The starting design is an 86-residue helical minibinder against a Solanaceae GDSL esterase/lipase, At5g03980-like.

Target sequence: NKVLQKAIVFMVQSGFNDYKYSLLHTESISEVSKLVPDVVETIKSSIEQLIKDAEAKHFVVSGIIPIGCLPGFRTMFPDNSRKIQCHKGLNFFATLHNDHLWQALEELRLMFPEVEIIYADYFKAFMTILRNHAFLGFKTK

Starting design: MSRLFDGFEDIYEGRFSRRARRLLREIKRRFEENPEEILERIEENEELYEALMETLQSRRNRDPEERARIFERLLRLFEEDERRRR

Predicted structure:
Amino acid sequence: NKVLQKAIVFMVQSGFNDYKYSLLHTESISEVSKLVPDVVETIKSSIEQLIKDAEAKHFVVSGIIPIGCLPGFRTMFPDNSRKIQCHKGLNFFATLHNDHLWQALEELRLMFPEVEIIYADYFKAFMTILRNHAFLGFKTK
Amino acid sequence: MSRLFDGFEDIYEGRFSRRARRLLREIKRRFEENPEEILERIEENEELYEALMETLQSRRNRDPEERARIFERLLRLFEEDERRRR
């Protein structure tokens, strides 16, 4: 089956939906962090299946954005900070997931050297936008 | 976590002190045994948090000298944080 040989497969915020239930119902970021290896392995297996079964050759894969900066998640996981800041624990969790994901993508590159896999670092891009907005001092509200 | 430093250490092994290598092994061990310790430390120490975040993102950085500087900063900050704690 050659359905995806010419297509670019986009996998955006890979893994976020897998954590969403646990984040909404768990008491600690440490418990959600324990899911990371399994969630990443599921993503890796899905990509591998597309390569083998649909002959996909071109992937753009991103991890999750800095969810600690999203207001809904900040209110679910209160911190001791008196400043308006992104939640460090949630952003560390997101970065841990993204690092494991990047490693899994490197393993896929070794297994399938003819397949192109691009990691889109949306975490860094989102943080860069946030920092540039604050640095410029714009208050549009 | 074990892969966080693998390729980085192999490239620069001759440039790291014996102390840095021991600290690398200890950081890896602690994180694997008790991730919550790391979460508590980053909540209390902004510089350590920033160094950890930058280090976790550094595998994608293709500049070996910048990766080395990032790694050395983490080791320094982790060691300083160790001295502040009992």

The binding effects described here, like the structures behind them, are computed and have not been measured.

The binder sits mainly against a target helix, with its own fourth helix supplying most of the contacts. Binder residues Phe31, Ile42, Met53 and Leu56 gather around the target's Phe92, while Glu46 and Tyr49 meet the target's Lys88. Farther along, the binder's Arg59 and Arg60 form salt bridges with the target's Asp99 and Asp121, respectively, and both lean on its Trp102.

## Candidate 1: positions 36 and 43

With glutamate 36 to aspartate and glutamate 43 to phenylalanine, both in the binder's third helix, predicted affinity rises. Glu36 only grazes the target's Ser30, whereas the shorter Asp36 hydrogen-bonds to Ser28 and Ser30. Phe43 keeps a backbone hydrogen bond to the target's Lys88, removes a negative charge near Asp79, and packs against Lys88, Gly89 and Phe92.

Nearby, the binder's Leu4 and Leu52 reach Phe92 as Ile42 leaves it, and Tyr49 gains a hydrogen bond to the Lys88 backbone. Either edit could contribute, and both are carried into the working design.

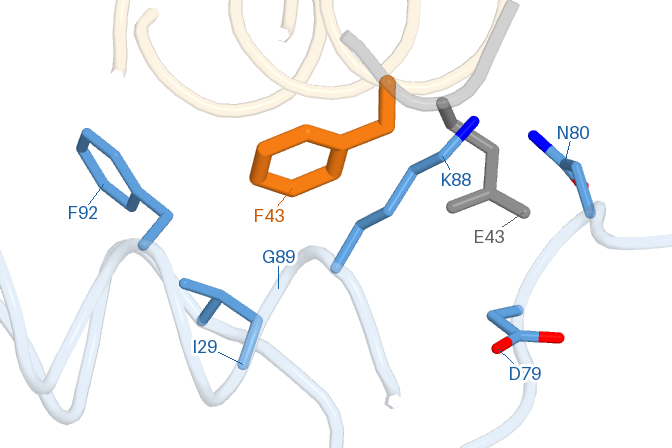
Glutamate 43 to phenylalanine, with the old side chain in gray, the new one in orange and target residues, including Asp79, Lys88, Gly89 and Phe92, in blue. These views use one predicted model apiece and draw its polar contacts as dashes; the text goes by what most predictions agree on, which may be fewer bonds.

## Candidate 2: position 59

Changing arginine 59 to alanine in the fourth helix makes predicted affinity fall. The arginine lies against the target's Asp99 and Gln103 and forms a salt bridge with Asp99. Alanine only brushes Asp99 and Trp102, so the loss of both reach and charge is the likely cost. Arg59 stays.

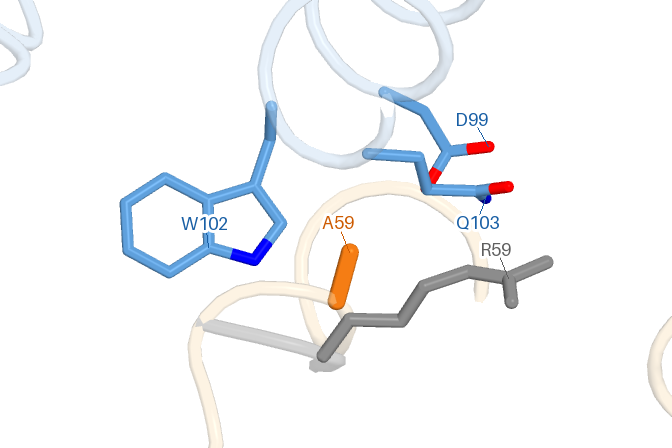
Arginine 59 to alanine, beside the target's Asp99, Trp102 and Gln103.

## Candidate 3: positions 53 and 56

Predicted affinity falls sharply with methionine 53 to glutamate and leucine 56 to phenylalanine. In the working design, both of these fourth-helix residues cover the target's Phe92 and Thr95, and Met53 also meets Asn91. The candidate cannot be placed reliably on the target, so its contacts are unknown. Burying a charge or crowding the patch with a ring could each be responsible, and neither edit is kept.

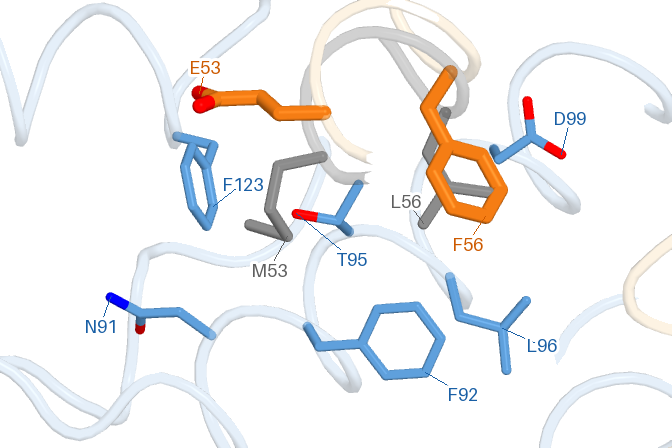
Methionine 53 to glutamate and leucine 56 to phenylalanine, near the target's Asn91, Phe92 and Thr95.

## Candidate 4: position 59

The edit is arginine 59 to aspartate, and predicted affinity falls. Asp59 packs against the target's Trp102 but puts a negative charge close to Asp99, where arginine supplies a positive one. Exchanging a salt bridge for likely repulsion fits the result, and the working design keeps its arginine.

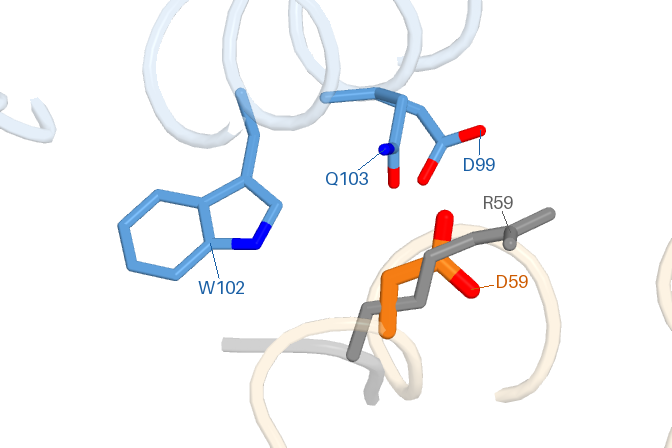
Arginine 59 to aspartate, with the target's Asp99, Trp102 and Gln103.

## Candidate 5: position 3

Arginine 3 to proline, in the binder's N-terminal loop, leaves predicted affinity about level. Arginine has only glancing contact with the target's Pro37 and His100, while proline settles against Pro37 and Leu96. This added nonpolar packing brings no clear benefit, and the edit is set aside.

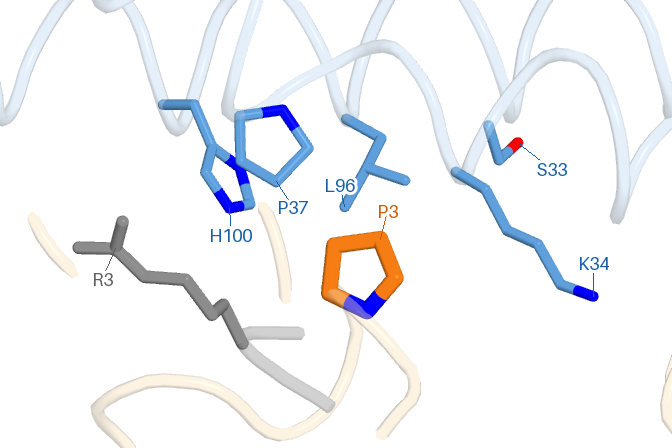
Arginine 3 to proline, near the target's Pro37, Leu96 and His100.

## Candidate 6: positions 35 and 43

When proline 35 to phenylalanine is paired with phenylalanine 43 to tyrosine, predicted affinity hardly moves. Pro35, in the third helix, rests on the target's Ser30; Phe35 extends to Ser33, Phe92 and Leu96 as well. Tyr43 stays against Lys88 and Gly89 and adds His87, but gives up Phe92 and the backbone hydrogen bond. The binder's Asp36 also loses its bond to Ser28. Gains and losses may cancel, and the working design is unchanged.

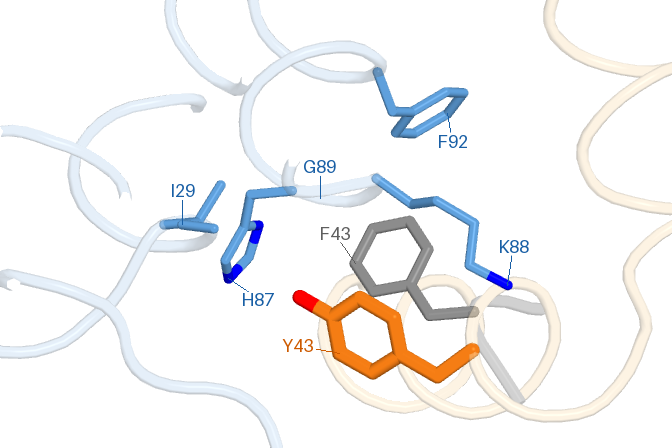
Phenylalanine 43 to tyrosine, among the target's His87, Lys88, Gly89 and Phe92.

## Candidate 7: position 68

For alanine 68 to phenylalanine, in the fifth helix, predicted affinity rises. Neither side chain makes lasting contact with the target, so the interface does not explain the gain. A larger hydrophobic residue might steady the binder's own helices, though that is conjecture. Phe68 joins Asp36 and Phe43 in the working design.

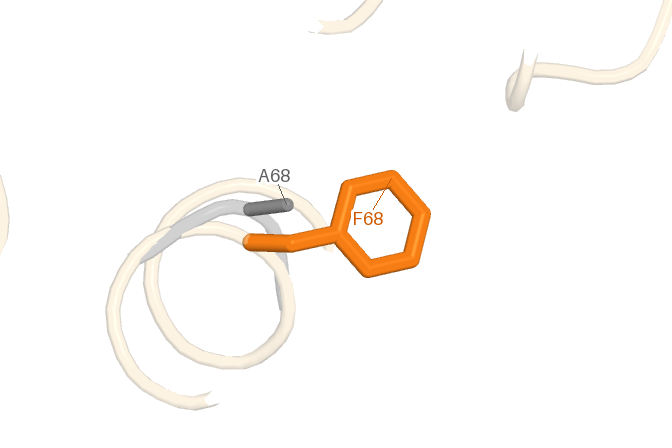
Alanine 68 to phenylalanine, with no target residue near enough to show.

## Candidate 8: position 35

Predicted affinity falls with proline 35 to glutamine. Proline's compact ring sits against the target's Ser30, whereas the flexible, polar glutamine only skims Ser30 and Lys34. Looser packing at this edge of the site is a plausible cause, and Pro35 is retained.

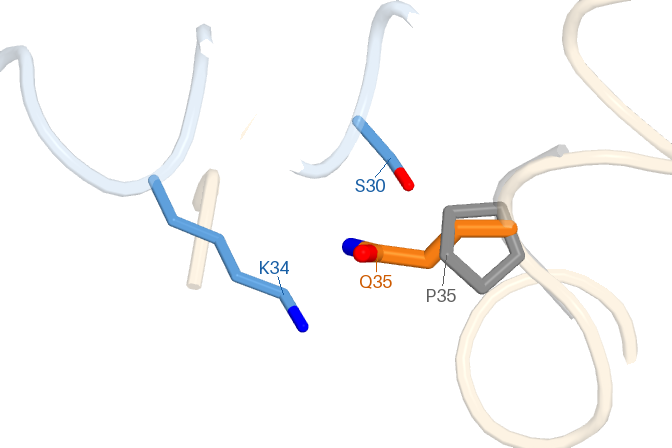
Proline 35 to glutamine, beside the target's Ser30 and Lys34.

## Candidate 9: position 23

Leucine 23 to alanine, in the second helix, has little effect on predicted affinity. Neither residue engages the target consistently. The binder's Asp36 picks up a hydrogen bond to the backbone of the target's Ser30, without evident benefit, and the edit is not adopted.

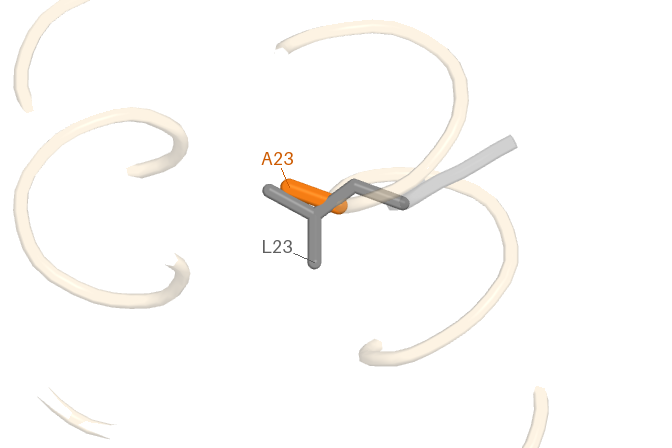
Leucine 23 to alanine, too far from the target for any of its residues to appear.

## Candidate 10: positions 43 and 59

This candidate combines phenylalanine 43 to methionine with arginine 59 to tryptophan, and predicted affinity falls steeply. Met43 preserves the ring's contacts with the target's Lys88, Gly89 and Phe92. Trp59 packs against Asp99 and hydrogen-bonds to it, but lacks the salt bridge and the Gln103 contact. The missing charge fits the earlier results at 59, although methionine may also fill its place less well than a flat ring. Both edits are dropped.

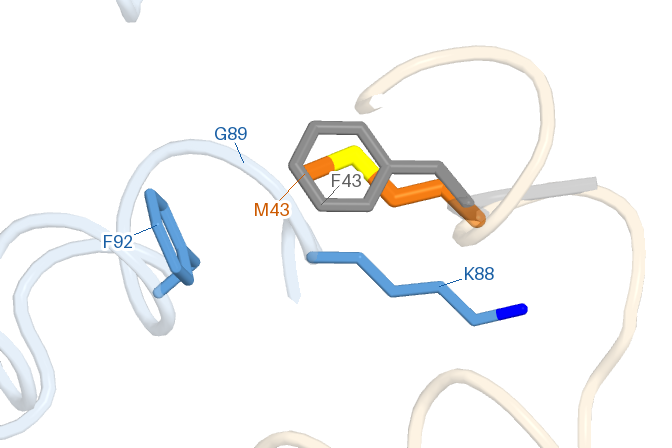
Phenylalanine 43 to methionine, against the target's Lys88, Gly89 and Phe92.

## Candidate 11: position 43

Phenylalanine 43 to glutamate restores the starting residue, and predicted affinity falls a long way. Glu43 hydrogen-bonds to the backbone of the target's Gly89 but loses the packing on Lys88, Gly89 and Phe92. Hydrogen bonds from the binder's Asp36 to Ser28 and from Tyr49 to Lys88 disappear too. As a lone edit, this shows that Phe43 matters in the working design, probably by covering nonpolar surface and holding its neighbors in place. Phe43 remains.

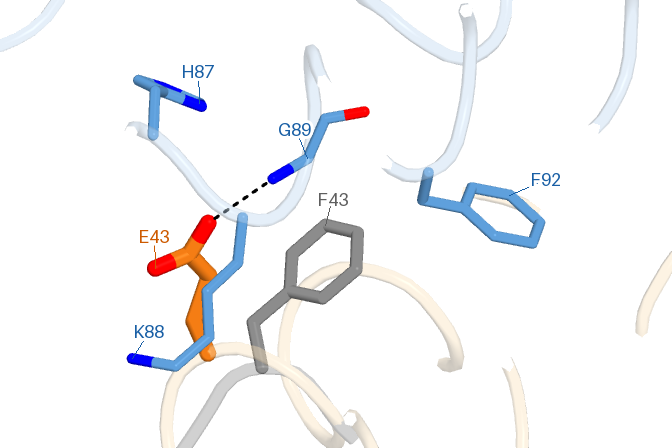
Phenylalanine 43 to glutamate, with the target's His87, Lys88, Gly89 and Phe92.

## Candidate 12: positions 39 and 53

Leucine 39 to isoleucine and methionine 53 to tyrosine together bring a large fall in predicted affinity. Leu39, in the third helix, and Met53 both contact the target's Phe92 in the working design, but the candidate has no dependable bound arrangement to compare. Isoleucine branches closer to the backbone and tyrosine is bulkier and stiffer than methionine, so either might upset a close fit. Neither is carried forward.

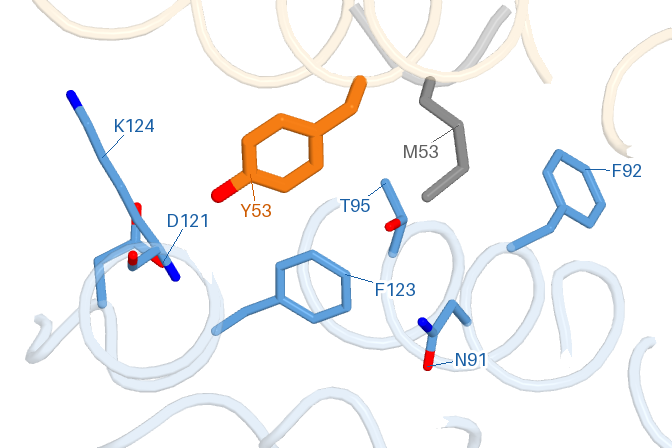
Methionine 53 to tyrosine, near the target's Asn91, Phe92, Thr95 and Phe123.

## Candidate 13: position 13

Predicted affinity is essentially unchanged by glutamate 13 to arginine. This first-helix position has no stable target contact with either residue, which may be why reversing its charge matters so little. The working design keeps Glu13.

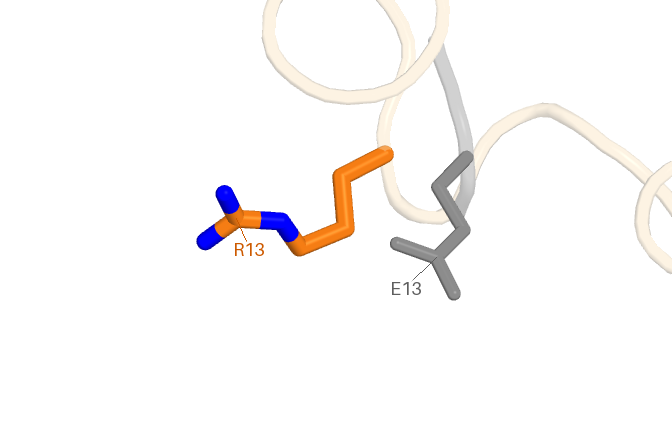
Glutamate 13 to arginine, with no target residue within drawing distance.

## Candidate 14: positions 52 and 59

With leucine 52 to isoleucine and arginine 59 to phenylalanine, predicted affinity falls. Ile52, in the fourth helix, meets the target's Phe92 as leucine does, but Phe59 only grazes Asp99 and Trp102. The binder's Arg3 takes up a salt bridge with Asp99 and contacts His100 and Gln103, while Leu4 leaves Phe92. The substitute bridge apparently does not offset the losses, which cannot be assigned to one edit. The pair is discarded.

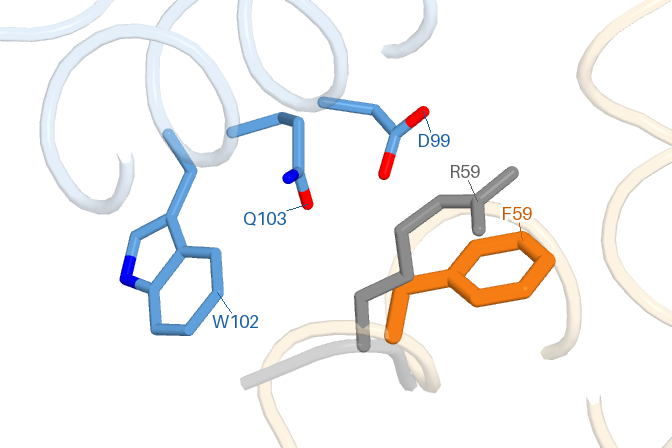
Arginine 59 to phenylalanine, near the target's Asp99, Trp102 and Gln103.

## Candidate 15: positions 49 and 60

The edits are tyrosine 49 to phenylalanine and arginine 60 to tyrosine; predicted affinity falls heavily. In the working design, Tyr49 lies against the target's Lys88 and hydrogen-bonds to its backbone, while Arg60 rests on Trp102 and Tyr119 and pairs with Asp121. The candidate's position on the target is too uncertain to read. Removing the hydroxyl, the positive charge or both could account for the fall, and the original residues stay.

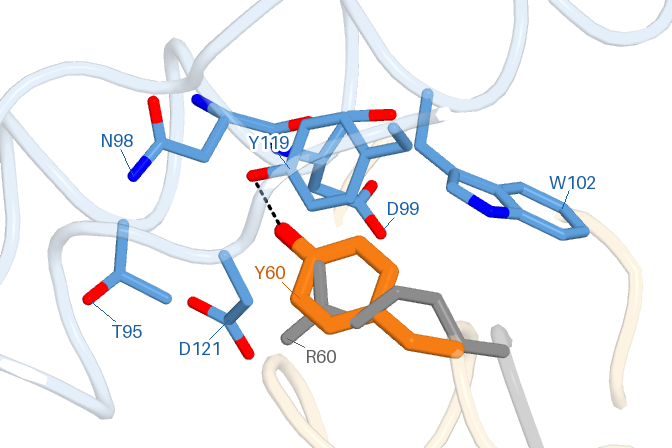
Arginine 60 to tyrosine, beside the target's Trp102, Tyr119 and Asp121.

## Candidate 16: positions 3 and 56

Predicted affinity falls markedly with arginine 3 to methionine and leucine 56 to arginine. Arg3 has no persistent contact in the working design, whereas Met3 packs against the target's Ser33, Phe92 and Leu96. Arg56 keeps Phe92 and forms a salt bridge with Asp99, but loses Thr95. The binder's Met1, Gln57 and Arg59 lose contact with Phe92, Thr95 and Gln103, respectively. A charge in the hydrophobic patch may cost more than the new contacts return, though neither edit is tested alone. Neither is kept.

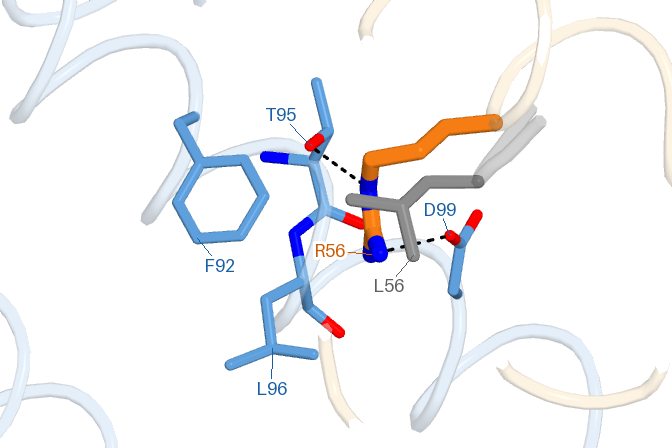
Leucine 56 to arginine, with the target's Phe92, Thr95, Leu96 and Asp99.

## Candidate 17: positions 49 and 59

Under tyrosine 49 to tryptophan and arginine 59 to valine, predicted affinity falls sharply. No trustworthy bound structure emerges. Valine cannot reproduce arginine's salt bridge with the target's Asp99, and tryptophan may not fit where tyrosine bonds to the Lys88 backbone. Their separate effects are unknown, and the working design stands.

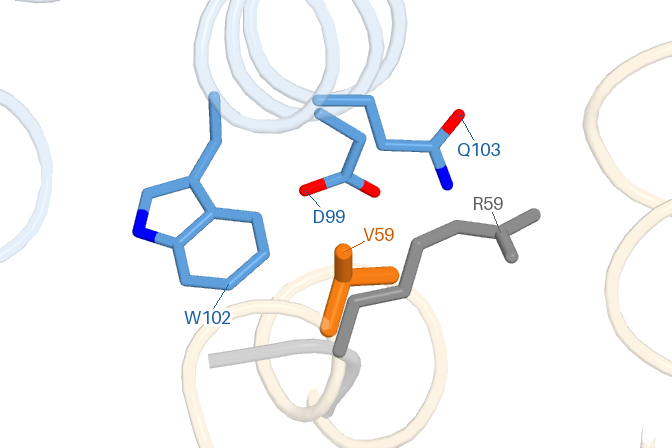
Arginine 59 to valine, near the target's Asp99, Trp102 and Gln103.

## Candidate 18: position 41

Arginine 41 to leucine, in the third helix, produces a steep fall in predicted affinity. Arg41 has no regular contact with the target, and the candidate cannot be positioned with confidence, so contacts offer no explanation. The arginine might support the binder's own fold, and it is retained.

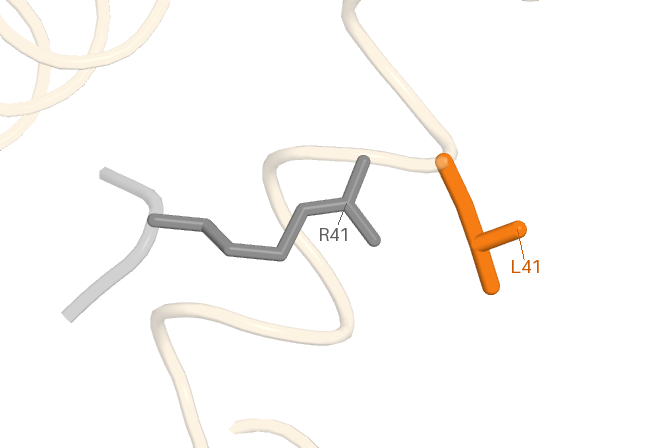
Arginine 41 to leucine, overlaid on the working design's pose, with no target residue close enough to show.

## The resulting design

Candidate 7 is the best overall, carrying glutamate 36 to aspartate, glutamate 43 to phenylalanine and alanine 68 to phenylalanine. Its predicted affinity is far above that of the start, and its interface is modelled with confidence.

Final sequence: MSRLFDGFEDIYEGRFSRRARRLLREIKRRFEENPDEILERIFENEELYEALMETLQSRRNRDPEERFRIFERLLRLFEEDERRRR

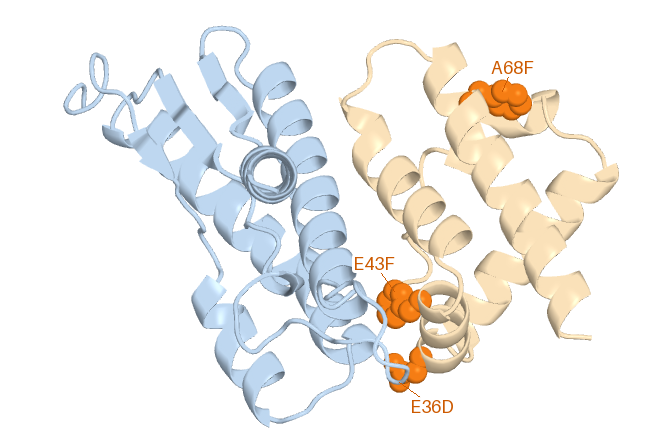
The whole final complex, with the target in pale blue, the binder in pale orange and the side chains that differ from the start as orange spheres.

## What the target wants

The predictions favor hydrophobic cover around the target's Phe92 and Thr95, supplied mainly by binder residues Leu39, Phe43, Leu52, Met53 and Leu56. Position 43 does best with an aromatic ring. Every candidate that puts a charge at 43, 53 or 56 fares much worse, although only the edit at 43 is tested alone.

Around this patch, the predictions favor matched polar partners, most clearly arginine at 59 for the target's Asp99; no replacement tried there matches it. The best design also sets Arg60 against the target's Asp121 and Trp102, Glu46 and Tyr49 against Lys88, and Asp36 against Ser28 and Ser30, though none of these is tested individually.

The results argue against an acid facing Asp99, glutamine in place of Pro35, and counting on extra contacts from the N-terminal loop. They also argue against treating residues away from the target as free to change, since the predictions favor Phe68 and Arg41 even though neither holds a contact with it.